Designing a minibinder against a Fagaceae RNase H type-1 domain-containing protein

How does a small helical protein cover a surface where oily and charged side chains lie close together? Nonpolar groups benefit from being buried, while charges pay a price for leaving water unless they find a partner. This is the problem posed by a site made of helices, strands and loops on the target, an RNase H type-1 domain-containing protein from Fagaceae.

The target sequence, possibly one domain of the full protein: MQNWKPPTGQLYKLNFDAATFENGSGIGAVIRNAAEEVMVALSARGAVVVDSEEAEALACRKALEFAIDAGFSELIVEGDNAMVIKAVSSSSPNWSRLGVIYDDIGCLAAGLRYVVFNCIRRSANSVAHSLAHYATVLDEKIVWLEDSPPPARDALYFDSFVING

The starting minibinder, 75 residues long: MSEEIFEELKKEAKEELRASIEEMKKQGASEQKIRRVKIVVLSKYGDLLDRKDRAEFKRIMRKILDEIIEEALRQ

In silico complex, binder last:
């Protein structure tokens, strides 16, 4: 079982995840600092997708846009889909059916002062997971500013308990 | 996207930002939280546009919204 760890120093950690459901997808993203404080969080509906790789790639793209909009330029980005993390970490052009999405992610990442992409297990990504699944009940996206999102309360408790407990 | 639509979205985004800042000040929000409120406005109005126009809108609006925020914080 892998546990979420806060970033070191002045870096921020961006966790993202996706969920798929009948008429769409859900996107979850959260940015936390070294003190484990939520800086911003997002829960949003996404497009209808073919598979989990597409959902996760779209969530990654949205999460990066969200982080850039919020003014973050130095990020550790964590997701739990190994294919997506491998694709976004590659310096080579992606010729798959999702290549446009991966190209967009590359362009967004190139605008950051510092970025790394790490693949993590679902157990280290439960805050983002909770936010992605919450999107199923949303008509409009929700953004939380310096506030603990209620849909991820248990996941935030779990991450903090493991670190401090 | 026509220039008229772009200018109307710009005007509405600025008005919404100012209203949001006013409400946040009433609630005692920190200056840092107020500076981040542009993400809500950029996201809301950007979502009305396709990806190409959205990126251009956000690029133009970011500086404008930052200027409004900083002016509001000086008051």
């Amino acid at each position: 079982m892998q546990n979420w760890k806060p970033p070191t120093g002045q870096l921020y950690k961006l966790n993202f995840d996706a969920a798929t459901f009948e008429n769409g997808s859900g996107i979850g993203a959260v940015i936390r600092n070294a003190a484990e404080e939520v800086m911003v969080a997002l829960s949003a509906r996404g497009a209808v997708v073919v598979d989990s790789e597409e959902a996760e790639a779209l969530a990654c793209r949205k999460a990066l846009e969200f982080a850039i909009d919020a003014g973050f330029s130095e990020l550790i980005v964590e997701g739990d889909n190994a294919m997506v993390i491998k694709a976004v970490s590659s310096s080579s052009p992606n010729w798959s059916r999702l290549g446009v999405i991966y190209d967009d992610i590359g362009c967004l990442a190139a605008g950051l002062r510092y970025v790394v992409f790490n693949c993590i297990r679902r157990s280290a990504n439960s805050v983002a997971h909770s936010l992605a699944h919450y999107a199923t009940v949303l008509d409009e996206k929700i953004v939380w500013l310096e506030d603990s999102p209620p849909p991820a309360r248990d996941a935030l408790y779990f991450d903090s308990f493991v670190i401090n407990g | 996207m026509s220039e008229e639509i772009f200018e109307e979205l710009k005007k509405e985004a600025k008005e919404e930002l100012r209203a949001s800042i006013e409400e946040m000040k009433k609630q005692g929000a920190s200056e840092q939280k107020i500076r981040r409120v542009k993400i809500v406005v950029l996201s809301k109005y950007g979502d009305l546009l396709d990806r190409k126009d959205r990126a251009e809108f956000k690029r133009i609006m970011r500086k404008i919204l930052d200027e409004i925020i900083e002016e509001a914080l000086r008051q």

Nothing here is measured in a laboratory: the structures and the effect of every substitution are computed predictions. Each step modifies the current lead, meaning the best design so far, and is judged against it.

What does Val37Pro, in the binder's second helix, do to the starting design?

Result: It makes a far poorer predicted binder. Val37 rests against target Leu145, whereas the proline variant cannot be placed on the target with confidence. Proline lacks the backbone NH that a helix uses for hydrogen bonding, so it probably distorts this one. Valine stays.

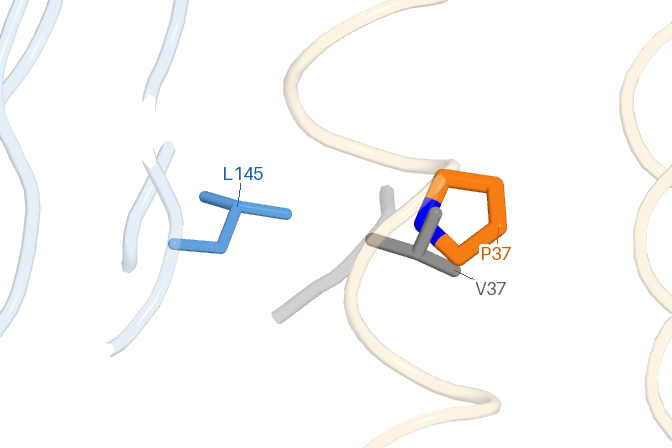
Binder Val37Pro beside target Leu145, with the old side chain in gray, the new one in orange and the target in blue. The close-ups each come from a single predicted structure, whose polar contacts are dashed; the text counts only contacts that most of the models share.

How does the design fare with Lys33Ala and Leu42Ile together, both in the second helix?

Result: This is a poorer predicted binder, and the pair is dropped. In the current lead, Lys33 lies against target Leu145 and Leu42 only grazes target Asp69. The variant has no reliable bound arrangement. Alanine may be too short to cover Leu145, but the two effects cannot be separated.

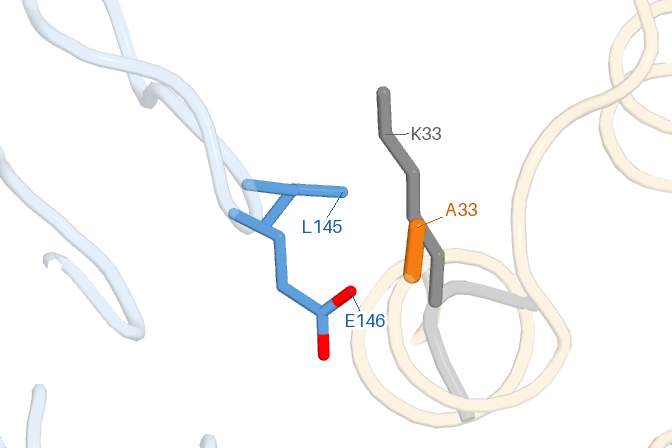
Binder Lys33Ala with target Leu145 and Glu146.

What about a large aromatic side chain there, with Lys33Trp alone?

Result: Tryptophan gives a far poorer predicted binder, again with no dependable placement. Its rigid rings may not fit where the slender, flexible lysine lies along target Leu145. A nonpolar neighbor does not guarantee room for more bulk, and Lys33 remains.

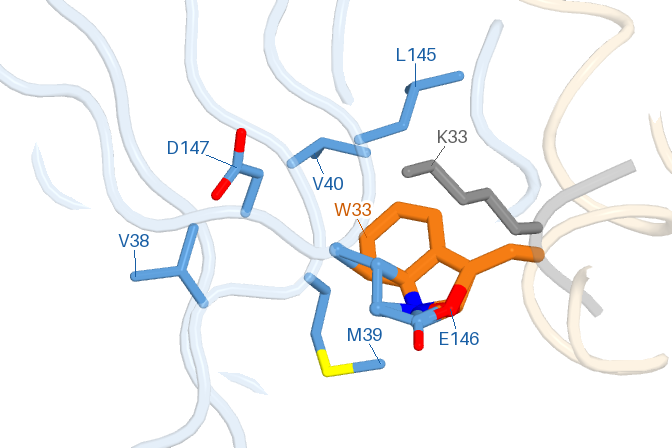
Binder Lys33Trp among target Met39, Val40, Leu145, Glu146 and their neighbors.

Farther along the second helix, what follows from Asp47Trp?

Result: The design becomes a poorer predicted binder. Asp47 forms salt bridges with target Lys62 and Lys141, and with tryptophan the way the proteins meet is uncertain. A neutral ring cannot supply the negative charge that suits these lysines, which is a likely cause. Aspartate is retained.

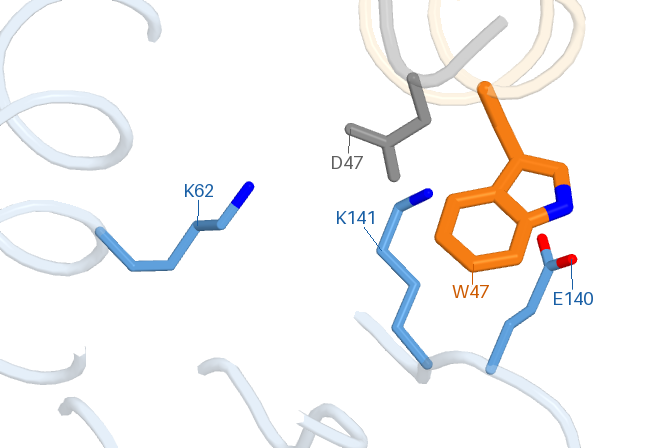
Binder Asp47Trp with target Lys62, Glu140 and Lys141.

Does Ile5Leu, in the first helix, make a difference?

Result: It is about as good a predicted binder as the current lead. Neither isomer keeps in contact with the target, so the exchange has little evident bearing on the interface. The starting design is still the current lead.

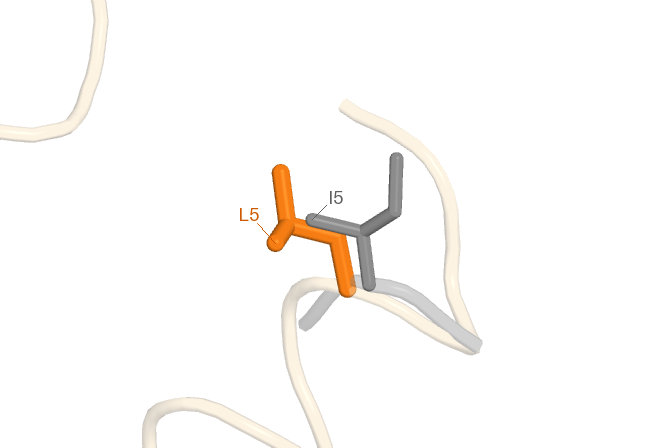
Binder Ile5Leu, with no target residue near enough to draw.

What happens when Arg36Met in the second helix is combined with Arg51Tyr in the third?

Result: The pair yields a far better predicted binder and becomes the current lead. Arg36 hydrogen-bonds to the backbone of target Ala70, leans on target Phe72 and forms a salt bridge with target Glu146. Methionine gives up those polar bonds but stays against Phe72 and Glu146, and it also reaches target Met39 and Val40. A flexible, uncharged chain plausibly suits this largely nonpolar patch.

Binder Arg51 pairs with target Glu65 but also presses against the like-charged target Arg61. Tyrosine removes that repulsion and lies against target Arg61, Glu65 and Asp104. Elsewhere, binder Gln32, Lys38 and Ser43 gain packing against target Met39, Asp69 and Lys141, respectively. Both substitutions make chemical sense, but because they arrive together, neither can take the credit alone.

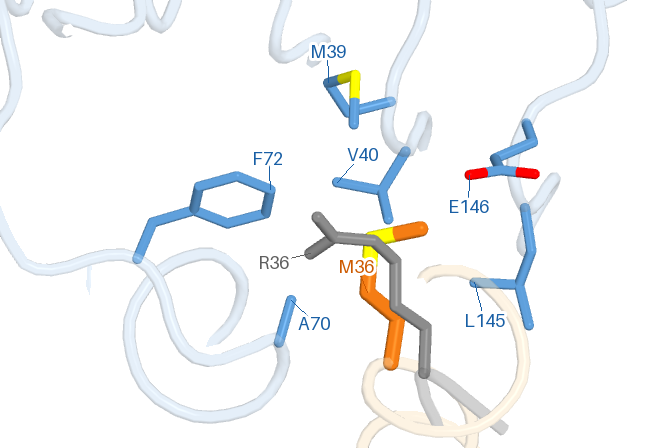
Binder Arg36Met with target Met39, Val40, Ala70, Phe72, Leu145 and Glu146.

With Met36 and Tyr51 in place, what is the effect of Ile39Ala in the second helix?

Result: This is a better predicted binder, and Ala39 is carried forward. Alanine touches the same target residues as isoleucine, namely Phe66, Asp69 and Ala70, while binder Met36 now reaches Ala70 too. The smaller side chain may let the helix settle more snugly, and alanine also favors helix formation. Trimming a side chain need not cost it any partners.

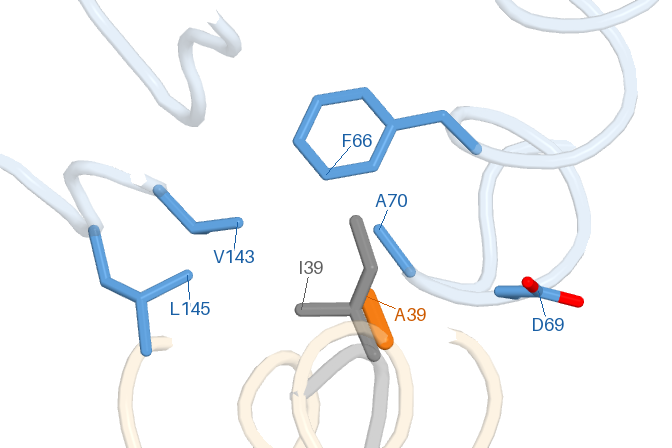
Binder Ile39Ala with target Phe66, Asp69, Ala70, Val143 and Leu145.

How do Leu48Gln in the second helix and Asp53Ser in the third affect the current lead?

Result: They give a comparable predicted binder and are not kept. Neither position has a lasting contact with the target before or after. Binder Arg62 loses its packing against target Ile68, at no evident cost.

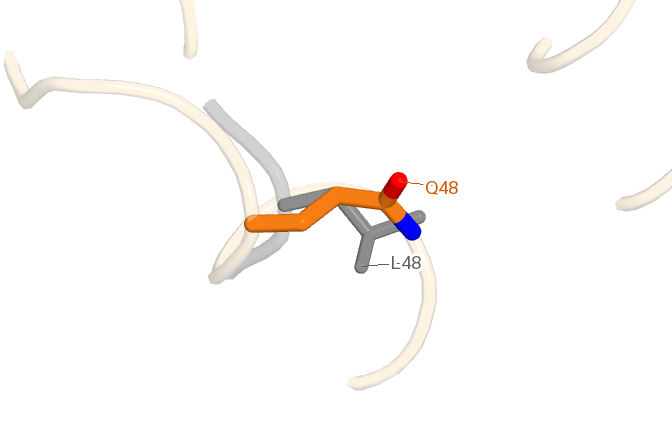
Binder Leu48Gln, with no target residue within drawing range.

What comes of Gln27Glu in the first helix together with Ala55Gln in the third?

Result: The variant is neither a better nor a poorer predicted binder, so the current lead stands. Position 27 does not engage the target in either form. Gln55, unlike alanine, hydrogen-bonds to target Glu65, but binder Met36 slips off target Ala70 and binder Arg62 off target Ile68. The gain and losses may offset each other.

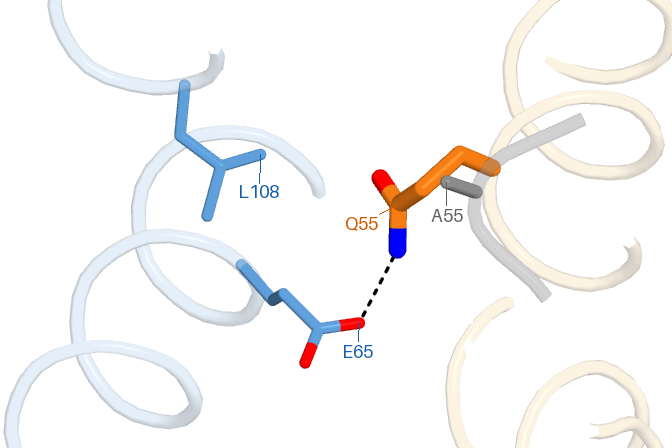
Binder Ala55Gln with target Glu65 and Leu108.

Does the slightly larger side chain of Val40Ile, in the binder's second helix, change anything?

Result: As a predicted binder, it is much the same. Isoleucine sits against target Val143 and Leu145, just as valine does. This nonpolar strand surface seems to accept the extra carbon without rewarding it, and valine stays.

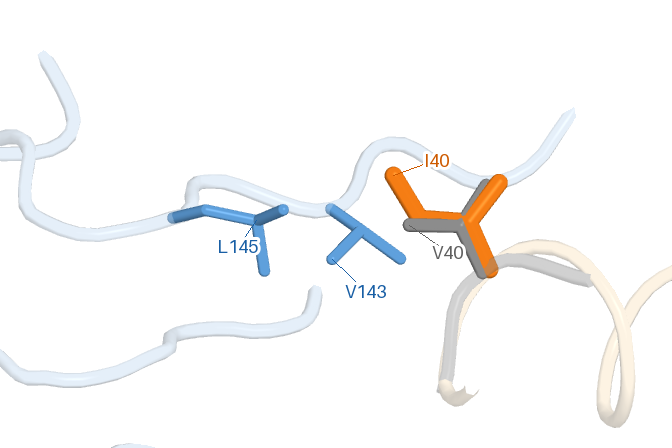
Binder Val40Ile with target Val143 and Leu145.

What if Lys38Arg in the second helix accompanies Tyr51Phe in the third?

Result: The two make an equivalent predicted binder and are set aside. Arg38 keeps lysine's contact with target Asp69 and adds hydrogen bonds to the backbone of target Ile68 and Asp69. Phe51 retains tyrosine's partners and also touches target Leu108, while binder Met36 loses target Ala70. New contacts do not automatically improve a prediction.

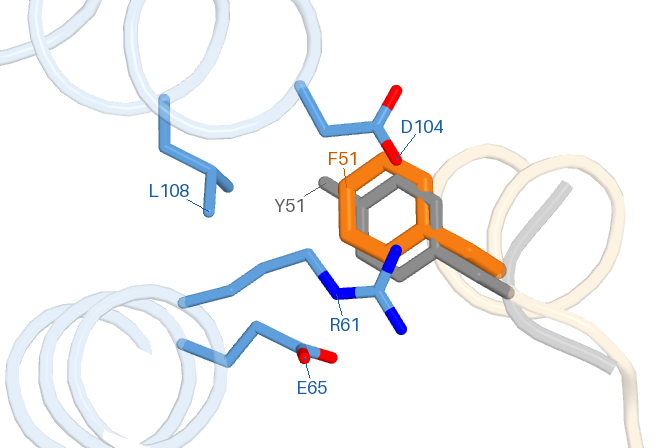
Binder Tyr51Phe with target Arg61, Glu65, Asp104 and Leu108.

And how does Tyr51Phe behave alone?

Result: It is a similar predicted binder to the current lead, which keeps tyrosine. The ring still meets target Arg61, Glu65 and Asp104 and adds Leu108, while binder Met36 and Arg62 lose their packing with target Ala70 and Ile68, respectively. Tyrosine's hydroxyl appears dispensable, suggesting that the ring does the work here.

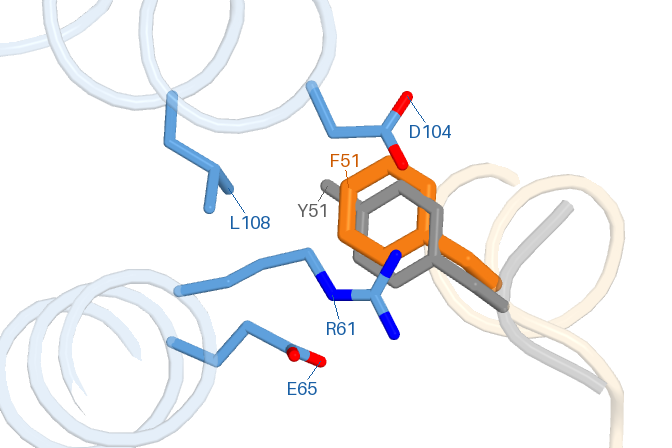
Binder Tyr51Phe beside target Arg61, Glu65, Asp104 and Leu108.

What do Met36Leu in the second helix and Arg54Tyr in the third do together?

Result: They produce a far poorer predicted binder and are discarded. Leucine keeps most of methionine's partners but no longer reaches target Met39. Arg54, though close to the positive target Arg61 and Lys62, forms a salt bridge with target Glu65, and tyrosine trades this for a hydrogen bond to target Asp69.

The changes spread. Binder Gln32 gains contact with target Glu146, but binder Ser43 loses its hydrogen bond to target Lys141, and binder Asp47 and Lys58 lose salt bridges to target Lys62 and Glu65, respectively. Either substitution, or both, could be unsettling this polar network. An arginine near like charges is therefore not necessarily safe to replace.

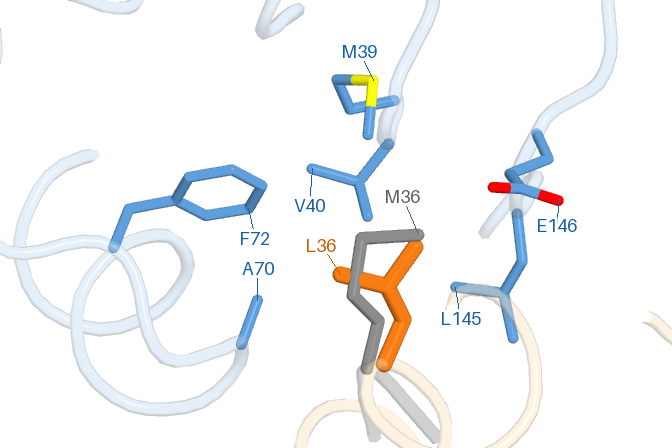
Binder Met36Leu with target Met39, Val40, Ala70, Phe72, Leu145 and Glu146.

How does the binder respond to Val40Ile and Tyr51Phe in combination?

Result: It remains about as good a predicted binder, and neither is adopted. Ile40 holds target Val143 and Leu145, and Phe51 adds target Leu108. Meanwhile binder Ala39 loses target Phe66, and binder Arg62 loses target Ile68. These individually neutral substitutions are also neutral together.

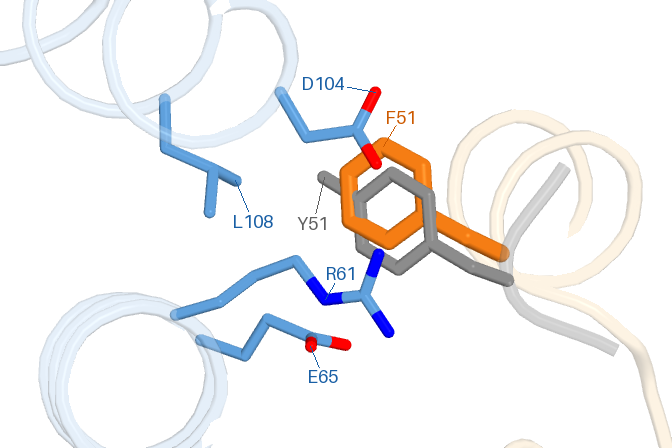
Binder Tyr51Phe near target Arg61, Glu65, Asp104 and Leu108.

What does Lys38Arg do by itself?

Result: The predicted binder is on a par with the current lead, so lysine stays. Packing against target Asp69 gives way to hydrogen bonds with the backbone of target Ile68 and Asp69. Such bonds compete with water, which may explain the lack of a net gain.

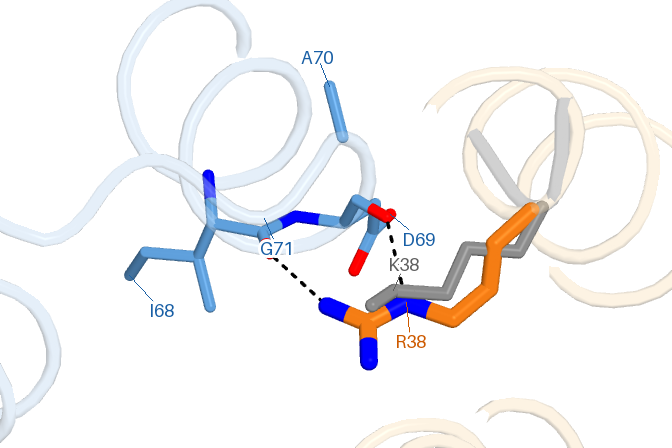
Binder Lys38Arg with target Ile68, Asp69, Ala70 and Gly71.

What about Ala55Gln on its own?

Result: This gives a predicted binder of about equal standing and is not carried forward. Glutamine again hydrogen-bonds to target Glu65 where alanine has no steady partner, and binder Arg62 again loses target Ile68. The cost of holding a flexible side chain still may cancel the benefit of the bond.

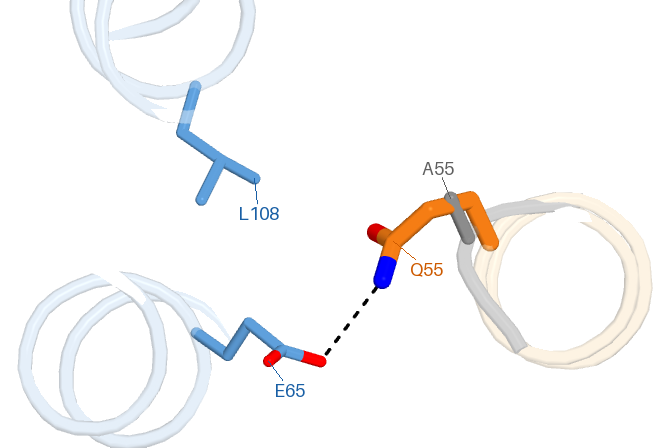
Binder Ala55Gln beside target Glu65 and Leu108.

Does Arg59Lys, in the third helix, shift the outcome?

Result: It is essentially unchanged as a predicted binder, and arginine is retained. The positive charge is preserved, and neither side chain makes a persistent contact with the target.

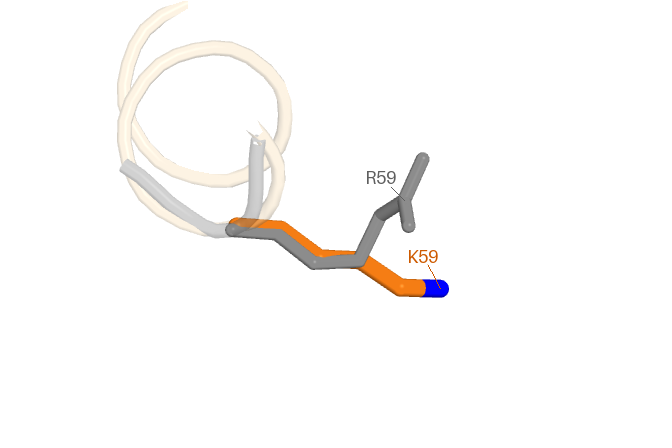
Binder Arg59Lys, with no target residue close enough to show.

The best design overall carries Arg36Met, Ile39Ala and Arg51Tyr. It is a far better predicted binder than the starting design, and its interface is modelled with confidence.

Its sequence: MSEEIFEELKKEAKEELRASIEEMKKQGASEQKIRMVKAVVLSKYGDLLDYKDRAEFKRIMRKILDEIIEEALRQ

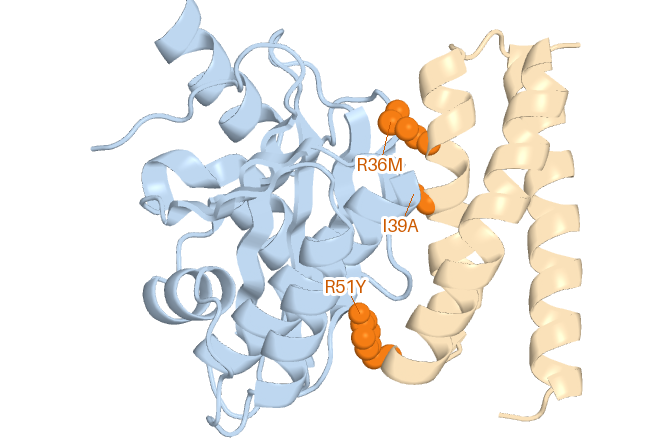
The whole final complex, with the target in pale blue, the binder in pale orange and the side chains that differ from the start as orange spheres.

So what does this target want? The predictions favor a second helix with a close-fitting nonpolar face. Binder Met36 spans the patch around target Met39, Val40, Ala70 and Phe72, and a small alanine at binder position 39 faces target Phe66, Asp69 and Ala70. Binder Lys33 and Val37 cover target Leu145, while valine or isoleucine at binder position 40 meets target Val143 and Leu145. On the third helix, the favored designs carry an uncharged aromatic ring at position 51, either tyrosine or phenylalanine, although its benefit is seen only jointly with Met36.

Around this face, the predictions favor keeping the polar partnerships. Binder Asp47 pairs with target Lys62 and Lys141, and binder Ser30 and Ser43 hydrogen-bond to target Glu146 and Lys141, respectively. Binder Arg54, Lys58 and Arg62 offer positive charge to the acidic stretch formed by target Glu65 and Asp69. Of these polar positions, only Asp47 is tested alone.

The predictions disfavor proline at binder position 37, tryptophan at 33 or 47, Lys33Ala with Leu42Ile, and Met36Leu with Arg54Tyr. They are indifferent to extra hydrogen bonds from binder positions 38 and 55 and to the substitutions tried away from the interface. Overall, they favor a snug nonpolar fit with matched charges around it over added bulk.